Client: The target is an IclR-ED domain-containing protein from an unclassified Streptomyces.

Target sequence: MRLHRRMTEIGDAALALREYACGTITGQHVLLAVRDNDEALLVERLSAHDAVPVRFRVGERMALTTTGVGLVLLANAPVEVQERAVRDFTPGDGGDAIHTAEDLRRSLAEVRRGDYAVARRADPRSPRTTAAAPVRGREDVVAALSVVAPTPKFDSAAYVPAVRATDRAISRQLQSTEAAR

Starting minibinder: MTIEEYIDLYLDMLGIRSPEDREEAKRKFWALARREYRRGRIRSDSEALEALFEFLMERRERIRRANR

Folding the sequences together gives this model.
Amino acid sequence: MRLHRRMTEIGDAALALREYACGTITGQHVLLAVRDNDEALLVERLSAHDAVPVRFRVGERMALTTTGVGLVLLANAPVEVQERAVRDFTPGDGGDAIHTAEDLRRSLAEVRRGDYAVARRADPRSPRTTAAAPVRGREDVVAALSVVAPTPKFDSAAYVPAVRATDRAISRQLQSTEAAR
Amino acid sequence: MTIEEYIDLYLDMLGIRSPEDREEAKRKFWALARREYRRGRIRSDSEALEALFEFLMERRERIRRANR
Repeated sequence: MRLHRRMTEIGDAALALREYACGTITGQHVLLAVRDNDEALLVERLSAHDAVPVRFRVGERMALTTTGVGLVLLANAPVEVQERAVRDFTPGDGGDAIHTAEDLRRSLAEVRRGDYAVARRADPRSPRTTAAAPVRGREDVVAALSVVAPTPKFDSAAYVPAVRATDRAISRQLQSTEAAR
Repeated sequence: MTIEEYIDLYLDMLGIRSPEDREEAKRKFWALARREYRRGRIRSDSEALEALFEFLMERRERIRRANR
């Protein structure tokens, strides 16, 4: 019962992403991820035809502490999941920006307050920056959406509002679909 | 970046390319913005850009339906 509902929610979110995706025209990738226990699971990727390939594949699992989608999922996870991540935090778990458990707590609070995350990956050959926001069903966050762009081309003043608007459209669609059941 | 430059960026991101569609989207956006201003709705720059992008997503859907 609970598994069937979750699979339906994930499918509905992926369908909505295909409808409302932004950013696929300017060398960008759009990602949709869900939380599975203490990991983020990539469930959809839409890429511009001229985008440089990202390393992540659909079905890949990622740490909740190293990615924009991961931070959004973790910040909105049950408190025991959040506390486990903080308690078990080790150097390197937060990638470039989160160095301590206290940094992680602060980042999670900021994500909850702002309803988005920005995360940078310092790949020397191809640095990437992401903006991520939560996809909400009627009762909870069911997924996280992100736009990934090369860091030199990432304009947070433009991309954060675009991601948030896209997220709101997807969330409204998902909530409407849930109400019809 | 100016509001006009953001509008052009977002039209690009959403694939609204024809000069006719772009000009119509701008006209309709500014008409809506004047009404919201008269209602005393004051927004941060981020909230305004979010509303702009949302509005342009609706224009994209209209264009898609017209092309079917």

Consultant: All the structures and outcomes here are computed predictions, and none has been confirmed by experiment.

Client: The first trial mutates the binder's leucine 49 to glycine. What happens?

Consultant: The modelled interaction gets much weaker, so the starting design remains the template, the best design so far. Leu49, in helix 3, rests against target Pro161, whereas the variant has no reliable placement. Glycine removes that nonpolar side chain and may also loosen the helix.

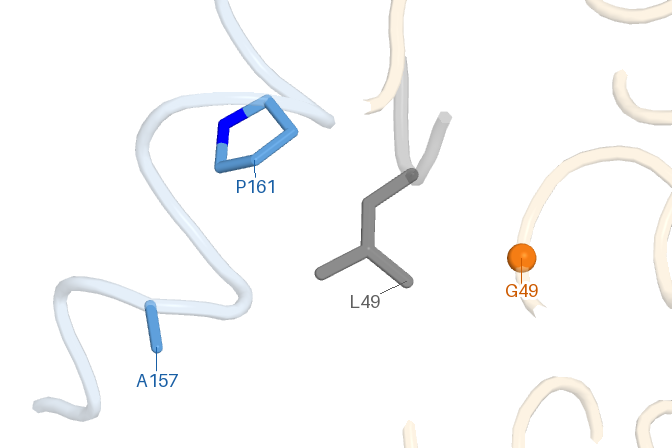
Leucine 49 to glycine, overlaid on the template's pose near target Ala157 and Pro161, with the old side chain gray, the new residue orange and target residues blue. Throughout, dashed lines are the polar contacts of just the one model drawn; the text follows the consensus of the predictions, so the two can differ.

Client: What about aspartate 12 to tryptophan?

Consultant: It is predicted to bind far worse. Asp12, in helix 1, only grazes target Ile25, and the variant cannot be positioned with confidence. The large ring may not fit, but so faint a contact explains little.

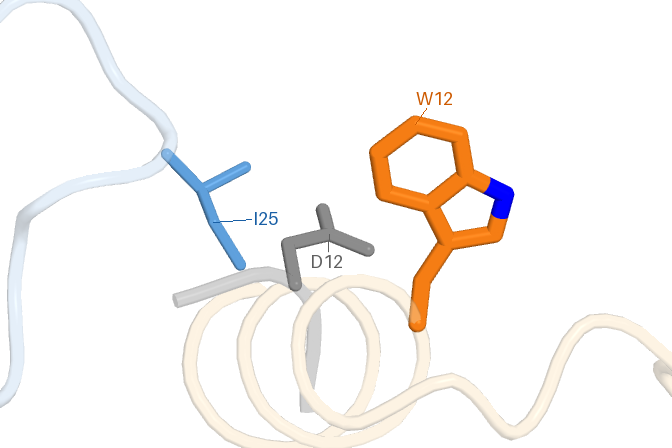
Aspartate 12 to tryptophan, overlaid on the template's pose beside target Ile25.

Client: And tyrosine 6 to phenylalanine, leucine 49 to phenylalanine and glutamate 50 to glutamine together?

Consultant: The modelled interaction weakens sharply, leaving the pose uncertain. In the template, Tyr6 lies against target Ala157 and Ala158, Leu49 meets Pro161, and Glu50 forms salt bridges with target Arg164 and Arg168. Losing that negative charge is a plausible cause, but the three effects cannot be separated.

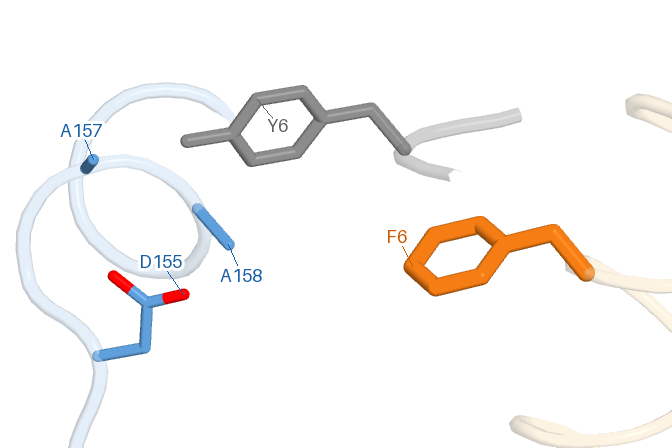
Tyrosine 6 to phenylalanine, overlaid on the template's pose near target Asp155, Ala157 and Ala158.

Client: How does leucine 49 to valine fare?

Consultant: Predicted binding is about the same, and the template stays. Valine still reaches target Pro161, suggesting that a smaller branched side chain suffices. Elsewhere, binder Tyr6 trades contact with target Ala158 for a hydrogen bond to the Ala157 backbone, while binder Glu50 and Met57 lose touch with target Ala165.

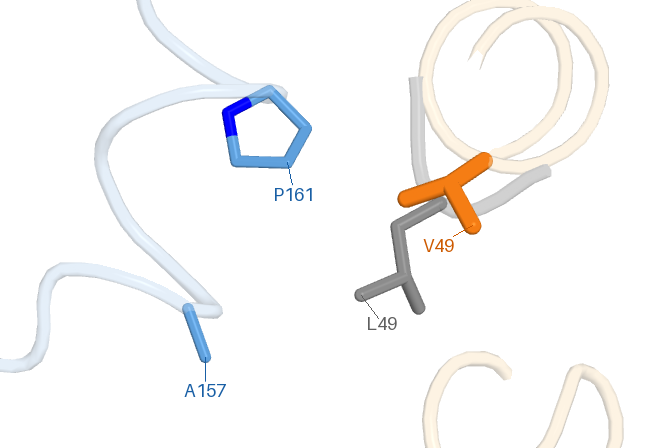
Leucine 49 to valine, with target Ala157 and Pro161.

Client: What does leucine 9 to alanine do?

Consultant: The modelled interaction gets weaker, and the binding pose becomes doubtful. Leu9, in helix 1, merely brushes target Ala158, so that contact hardly accounts for the loss. Its bulk may help support neighbouring side chains.

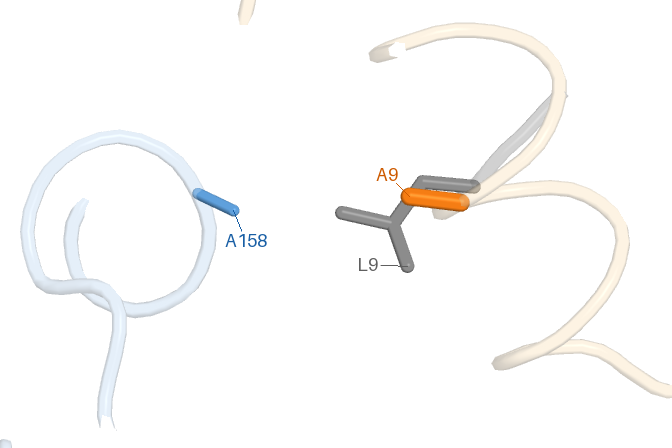
Leucine 9 to alanine, beside target Ala158.

Client: And glutamate 50 to histidine?

Consultant: That variant is predicted to bind much worse, with no dependable pose. Glu50, in helix 3, lies across target Pro161 and Ala165 while pairing with Arg164 and Arg168. Histidine is usually uncharged and probably cannot replace those salt bridges.

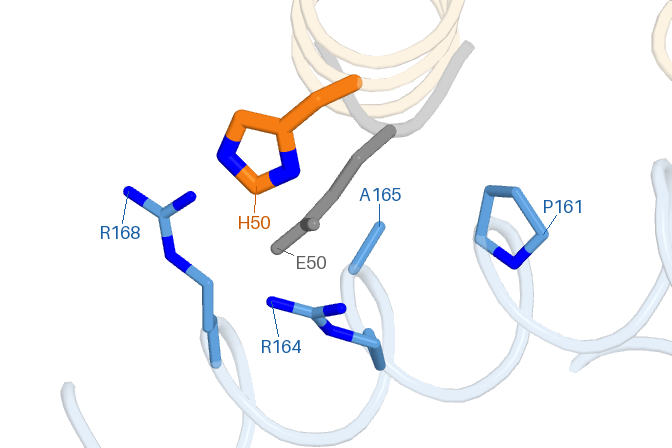
Glutamate 50 to histidine, overlaid on the template's pose near target Pro161, Arg164, Ala165 and Arg168.

Client: Suppose we combine tyrosine 10 to threonine, arginine 17 to serine and isoleucine 63 to leucine?

Consultant: The modelled interaction is far weaker, and the placement unresolved. Tyr10, in helix 1, contacts target Ala158 and hydrogen bonds to its backbone. Arg17, in a loop, only skims target Ile25, and Ile63 makes no lasting contact. That makes shortening Tyr10 the likeliest cause, though this trial does not isolate it.

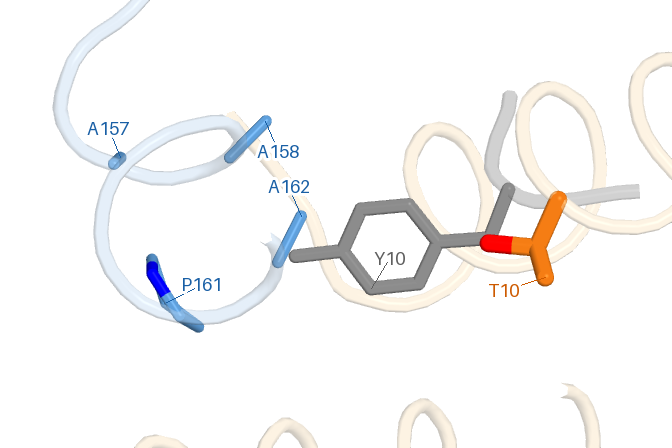
Tyrosine 10 to threonine, overlaid on the template's pose near target Ala157, Ala158, Pro161 and Ala162.

Client: What about tyrosine 6 to isoleucine?

Consultant: It is predicted to bind better and becomes the template. Where tyrosine touches target Ala157 and Ala158 from helix 1, isoleucine touches only Ala158. However, binder Met1 now settles against target Asp155 and hydrogen bonds to it through its own backbone, and binder Leu9 reaches target Tyr159, although Glu50 loses contact with target Ala165. The smaller side chain may let this end of the binder sit closer.

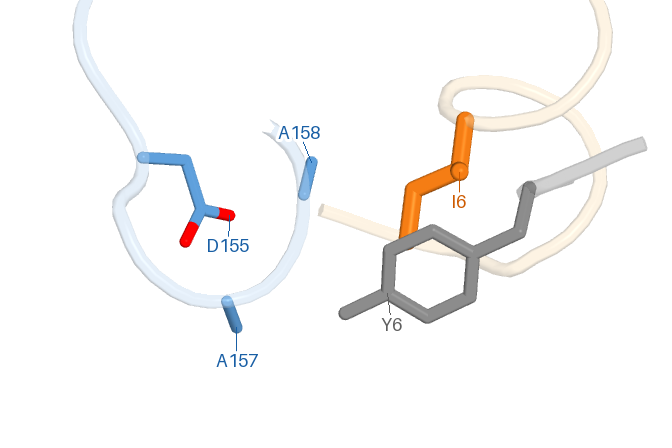
Tyrosine 6 to isoleucine, with target Asp155, Ala157 and Ala158.

Client: How about alanine 31 to glutamate, methionine 57 to leucine and glutamate 61 to alanine?

Consultant: The modelled interaction gets stronger, and all three carry forward. In helix 3, Met57 touches target Ala165, Thr166 and Ala169, whereas leucine touches Thr166 and Tyr20. Ala61 also meets Tyr20, and replacing Glu61 removes a negative charge near target Glu19. Position 31, in helix 2, makes no steady contact either way. Elsewhere, binder Glu54 gains a salt bridge with target Arg172, while Ile6 and Glu50 pick up target Ala157 and Ala165, respectively. Less repulsion and new nonpolar contact may both help, but no single mutation can be credited.

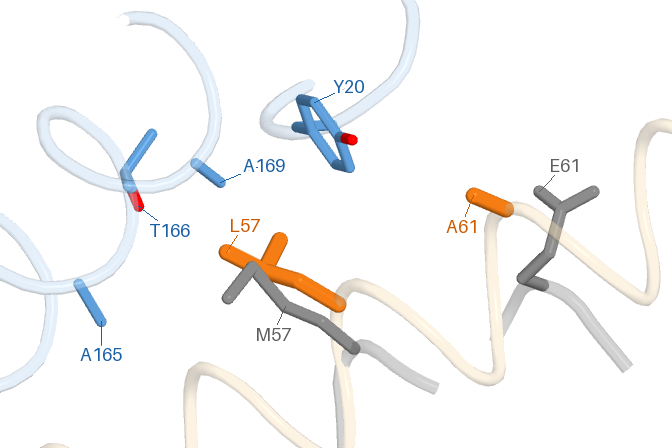
Methionine 57 to leucine and glutamate 61 to alanine, with target Tyr20, Ala165, Thr166 and Ala169.

Client: And leucine 57 to aspartate?

Consultant: Predicted binding is far worse, and no trustworthy pose emerges. Leu57 nestles against target Tyr20 and Thr166. Aspartate would put a charge on that largely nonpolar patch, probably at the cost of shedding its surrounding water.

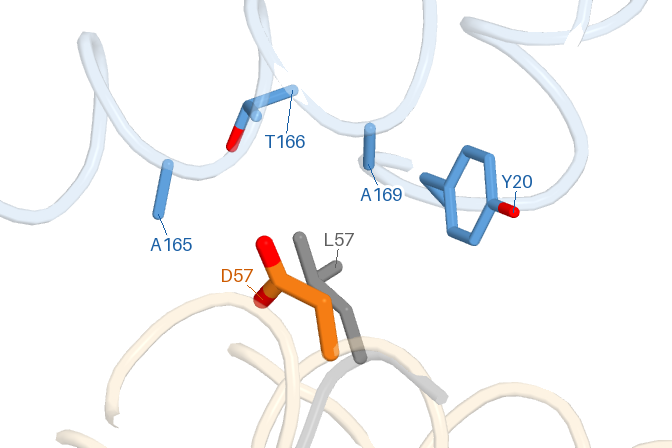
Leucine 57 to aspartate, overlaid on the template's pose near target Tyr20, Ala165, Thr166 and Ala169.

Client: What comes of leucine 9 to serine, tyrosine 10 to valine and glutamate 50 to asparagine?

Consultant: The modelled interaction becomes much weaker, without a credible placement. Leu9 lightly touches target Ala158 and Tyr159, Tyr10 hydrogen bonds to the Ala158 backbone, and Glu50 pairs with target Arg164 and Arg168. Valine cannot make that hydrogen bond and asparagine has no charge, but the blame cannot be apportioned.

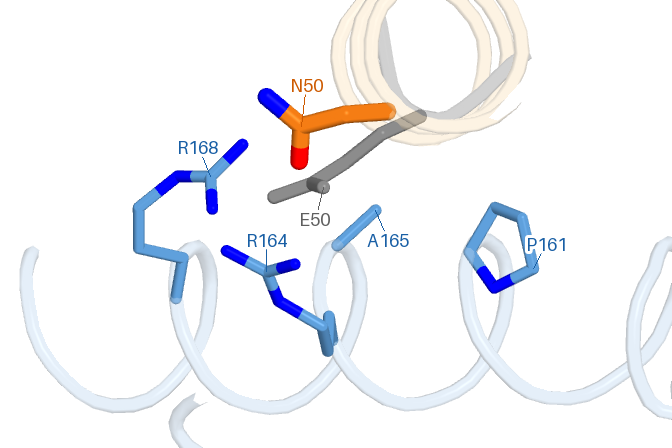
Glutamate 50 to asparagine, overlaid on the template's pose near target Pro161, Arg164, Ala165 and Arg168.

Client: And tyrosine 10 to leucine alone?

Consultant: It is predicted to bind much worse, with an uncertain pose. Tyr10 covers target Ala158 and Ala162 as well as bonding to the Ala158 backbone. Leucine is hydrophobic too, so the ring's shape, the hydroxyl or both seem to matter, consistent with the threonine and valine combinations.

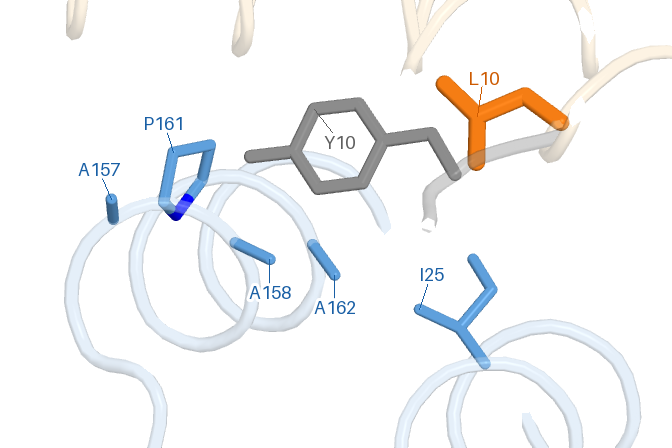
Tyrosine 10 to leucine, with target Ile25, Ala157, Ala158, Pro161 and Ala162.

Client: What does arginine 60 to glutamine do?

Consultant: The modelled interaction strengthens, making this the new template. Arg60, in helix 3, hydrogen bonds to the backbone of target Tyr20, while glutamine holds no persistent contact. The contacts do not explain the gain.

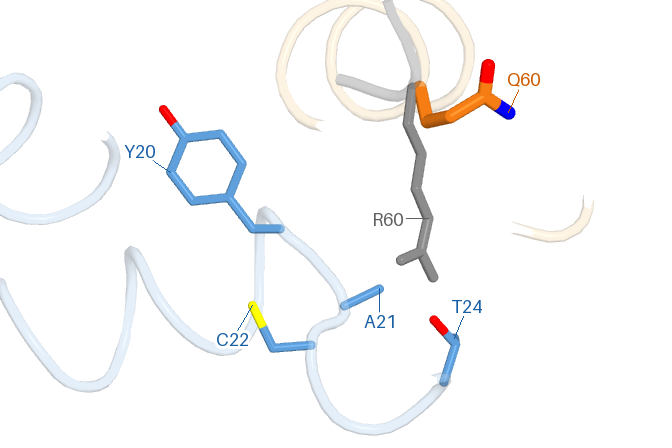
Arginine 60 to glutamine, with target Tyr20, Ala21, Cys22 and Thr24.

Client: How does glutamate 50 to tryptophan fare?

Consultant: This variant is predicted to bind far worse and cannot be placed reliably. Tryptophan offers plenty of surface for target Pro161 and Ala165, but no charge for Arg164 and Arg168. Every replacement tried here removes that charge, which points to the salt bridges, though crowding may contribute.

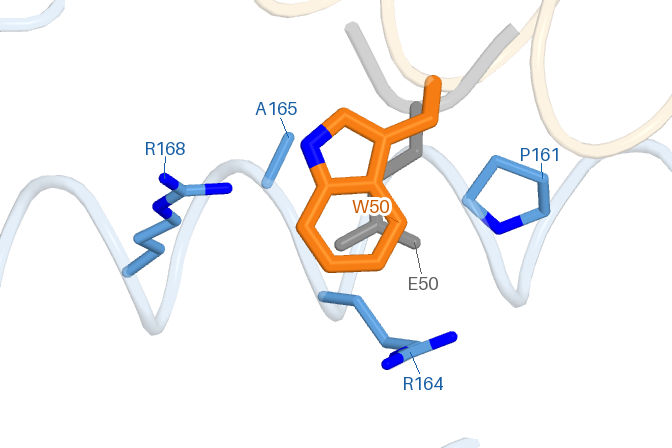
Glutamate 50 to tryptophan, with target Pro161, Arg164, Ala165 and Arg168.

Client: What about methionine 1 to glutamate?

Consultant: The modelled interaction gets weaker. At the binder's N-terminus, Met1 rests on target Asp155 and makes a backbone hydrogen bond to it. Glutamate loses both contacts and brings a negative charge close to the aspartate, so repulsion is a likely cause.

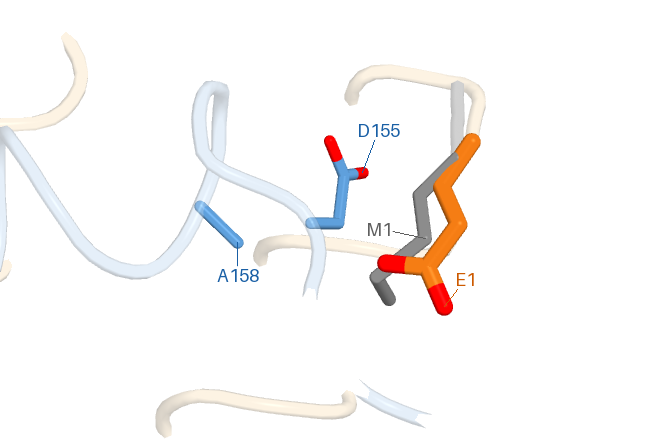
Methionine 1 to glutamate, with target Asp155 and Ala158.

Client: And isoleucine 6 back to tyrosine?

Consultant: Predicted binding gets much worse. Like isoleucine, tyrosine touches target Ala157 and Ala158. It adds a hydrogen bond to Asp155, and binder Met13 gains a backbone hydrogen bond with target Thr26. But binder Met1 loses its hold on Asp155, mirroring the earlier swap. The ring may displace the N-terminus, at a cost the new bonds do not repay.

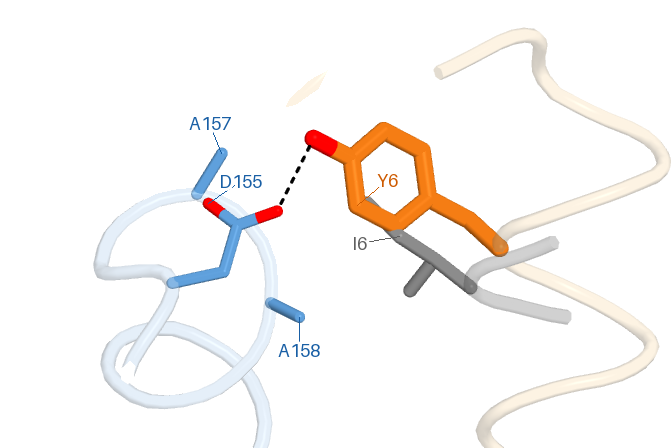
Isoleucine 6 to tyrosine, with target Asp155, Ala157 and Ala158.

Client: What happens with leucine 49 to alanine?

Consultant: It is predicted to bind worse. Alanine still touches target Pro161, but presumably covers less of it. That fits the earlier template, where valine is tolerated and glycine is very costly.

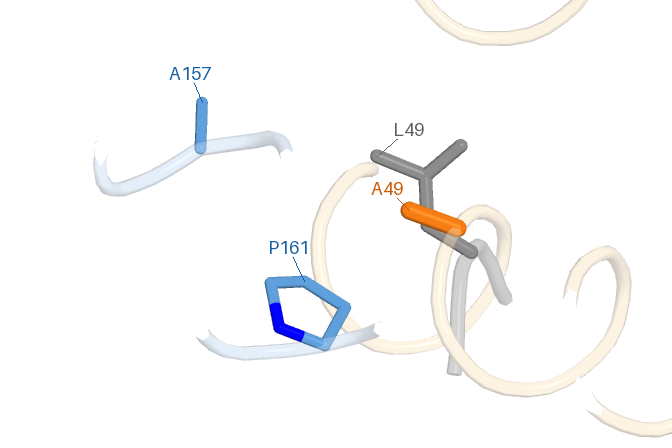
Leucine 49 to alanine, with target Ala157 and Pro161.

Client: Which design is best overall?

Consultant: The template carrying tyrosine 6 to isoleucine, alanine 31 to glutamate, methionine 57 to leucine, arginine 60 to glutamine and glutamate 61 to alanine. It is predicted to bind far better than the start, with a confidently modelled interface.

Final sequence: MTIEEIIDLYLDMLGIRSPEDREEAKRKFWELARREYRRGRIRSDSEALEALFEFLLERQARIRRANR

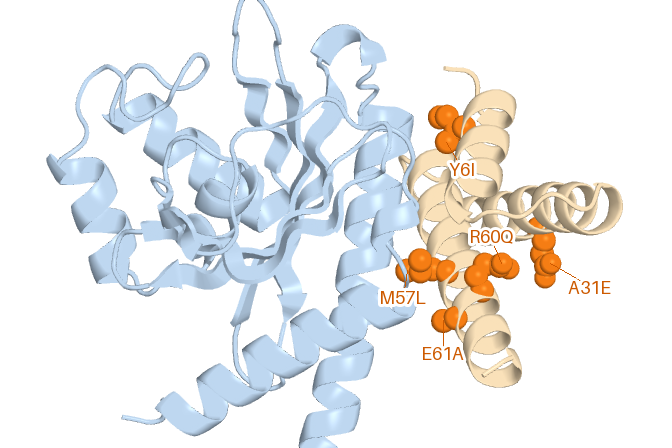
The final complex, with the target pale blue, the binder pale orange and side chains that differ from the start as orange spheres.

Client: So what does this target want from a binder?

Consultant: The predictions favor nonpolar cover along the target helix from Ala157 to Thr166, flanked by matched charges. On binder helix 1, that means isoleucine rather than tyrosine at 6, leucine at 9 and tyrosine at 10, with Met1 just ahead meeting target Asp155. On helix 3, they favor leucine or valine at 49 and, especially, glutamate at 50 for target Arg164 and Arg168. Leu57 and Ala61 suit target Tyr20, though they are only introduced together, and glutamine outperforms arginine at 60.

Other binder contacts are modelled but never tested by mutation: Met13 and Phe53 add nonpolar cover, Glu54 and Glu58 pair with target Arg172, and Arg64 and Arg65 engage target Glu19.

The predictions argue against negative charge at binder positions 1 and 57, and possibly 61, tryptophan at 12, very small residues at 9 and 49, and giving up either Tyr10 or the charge on Glu50.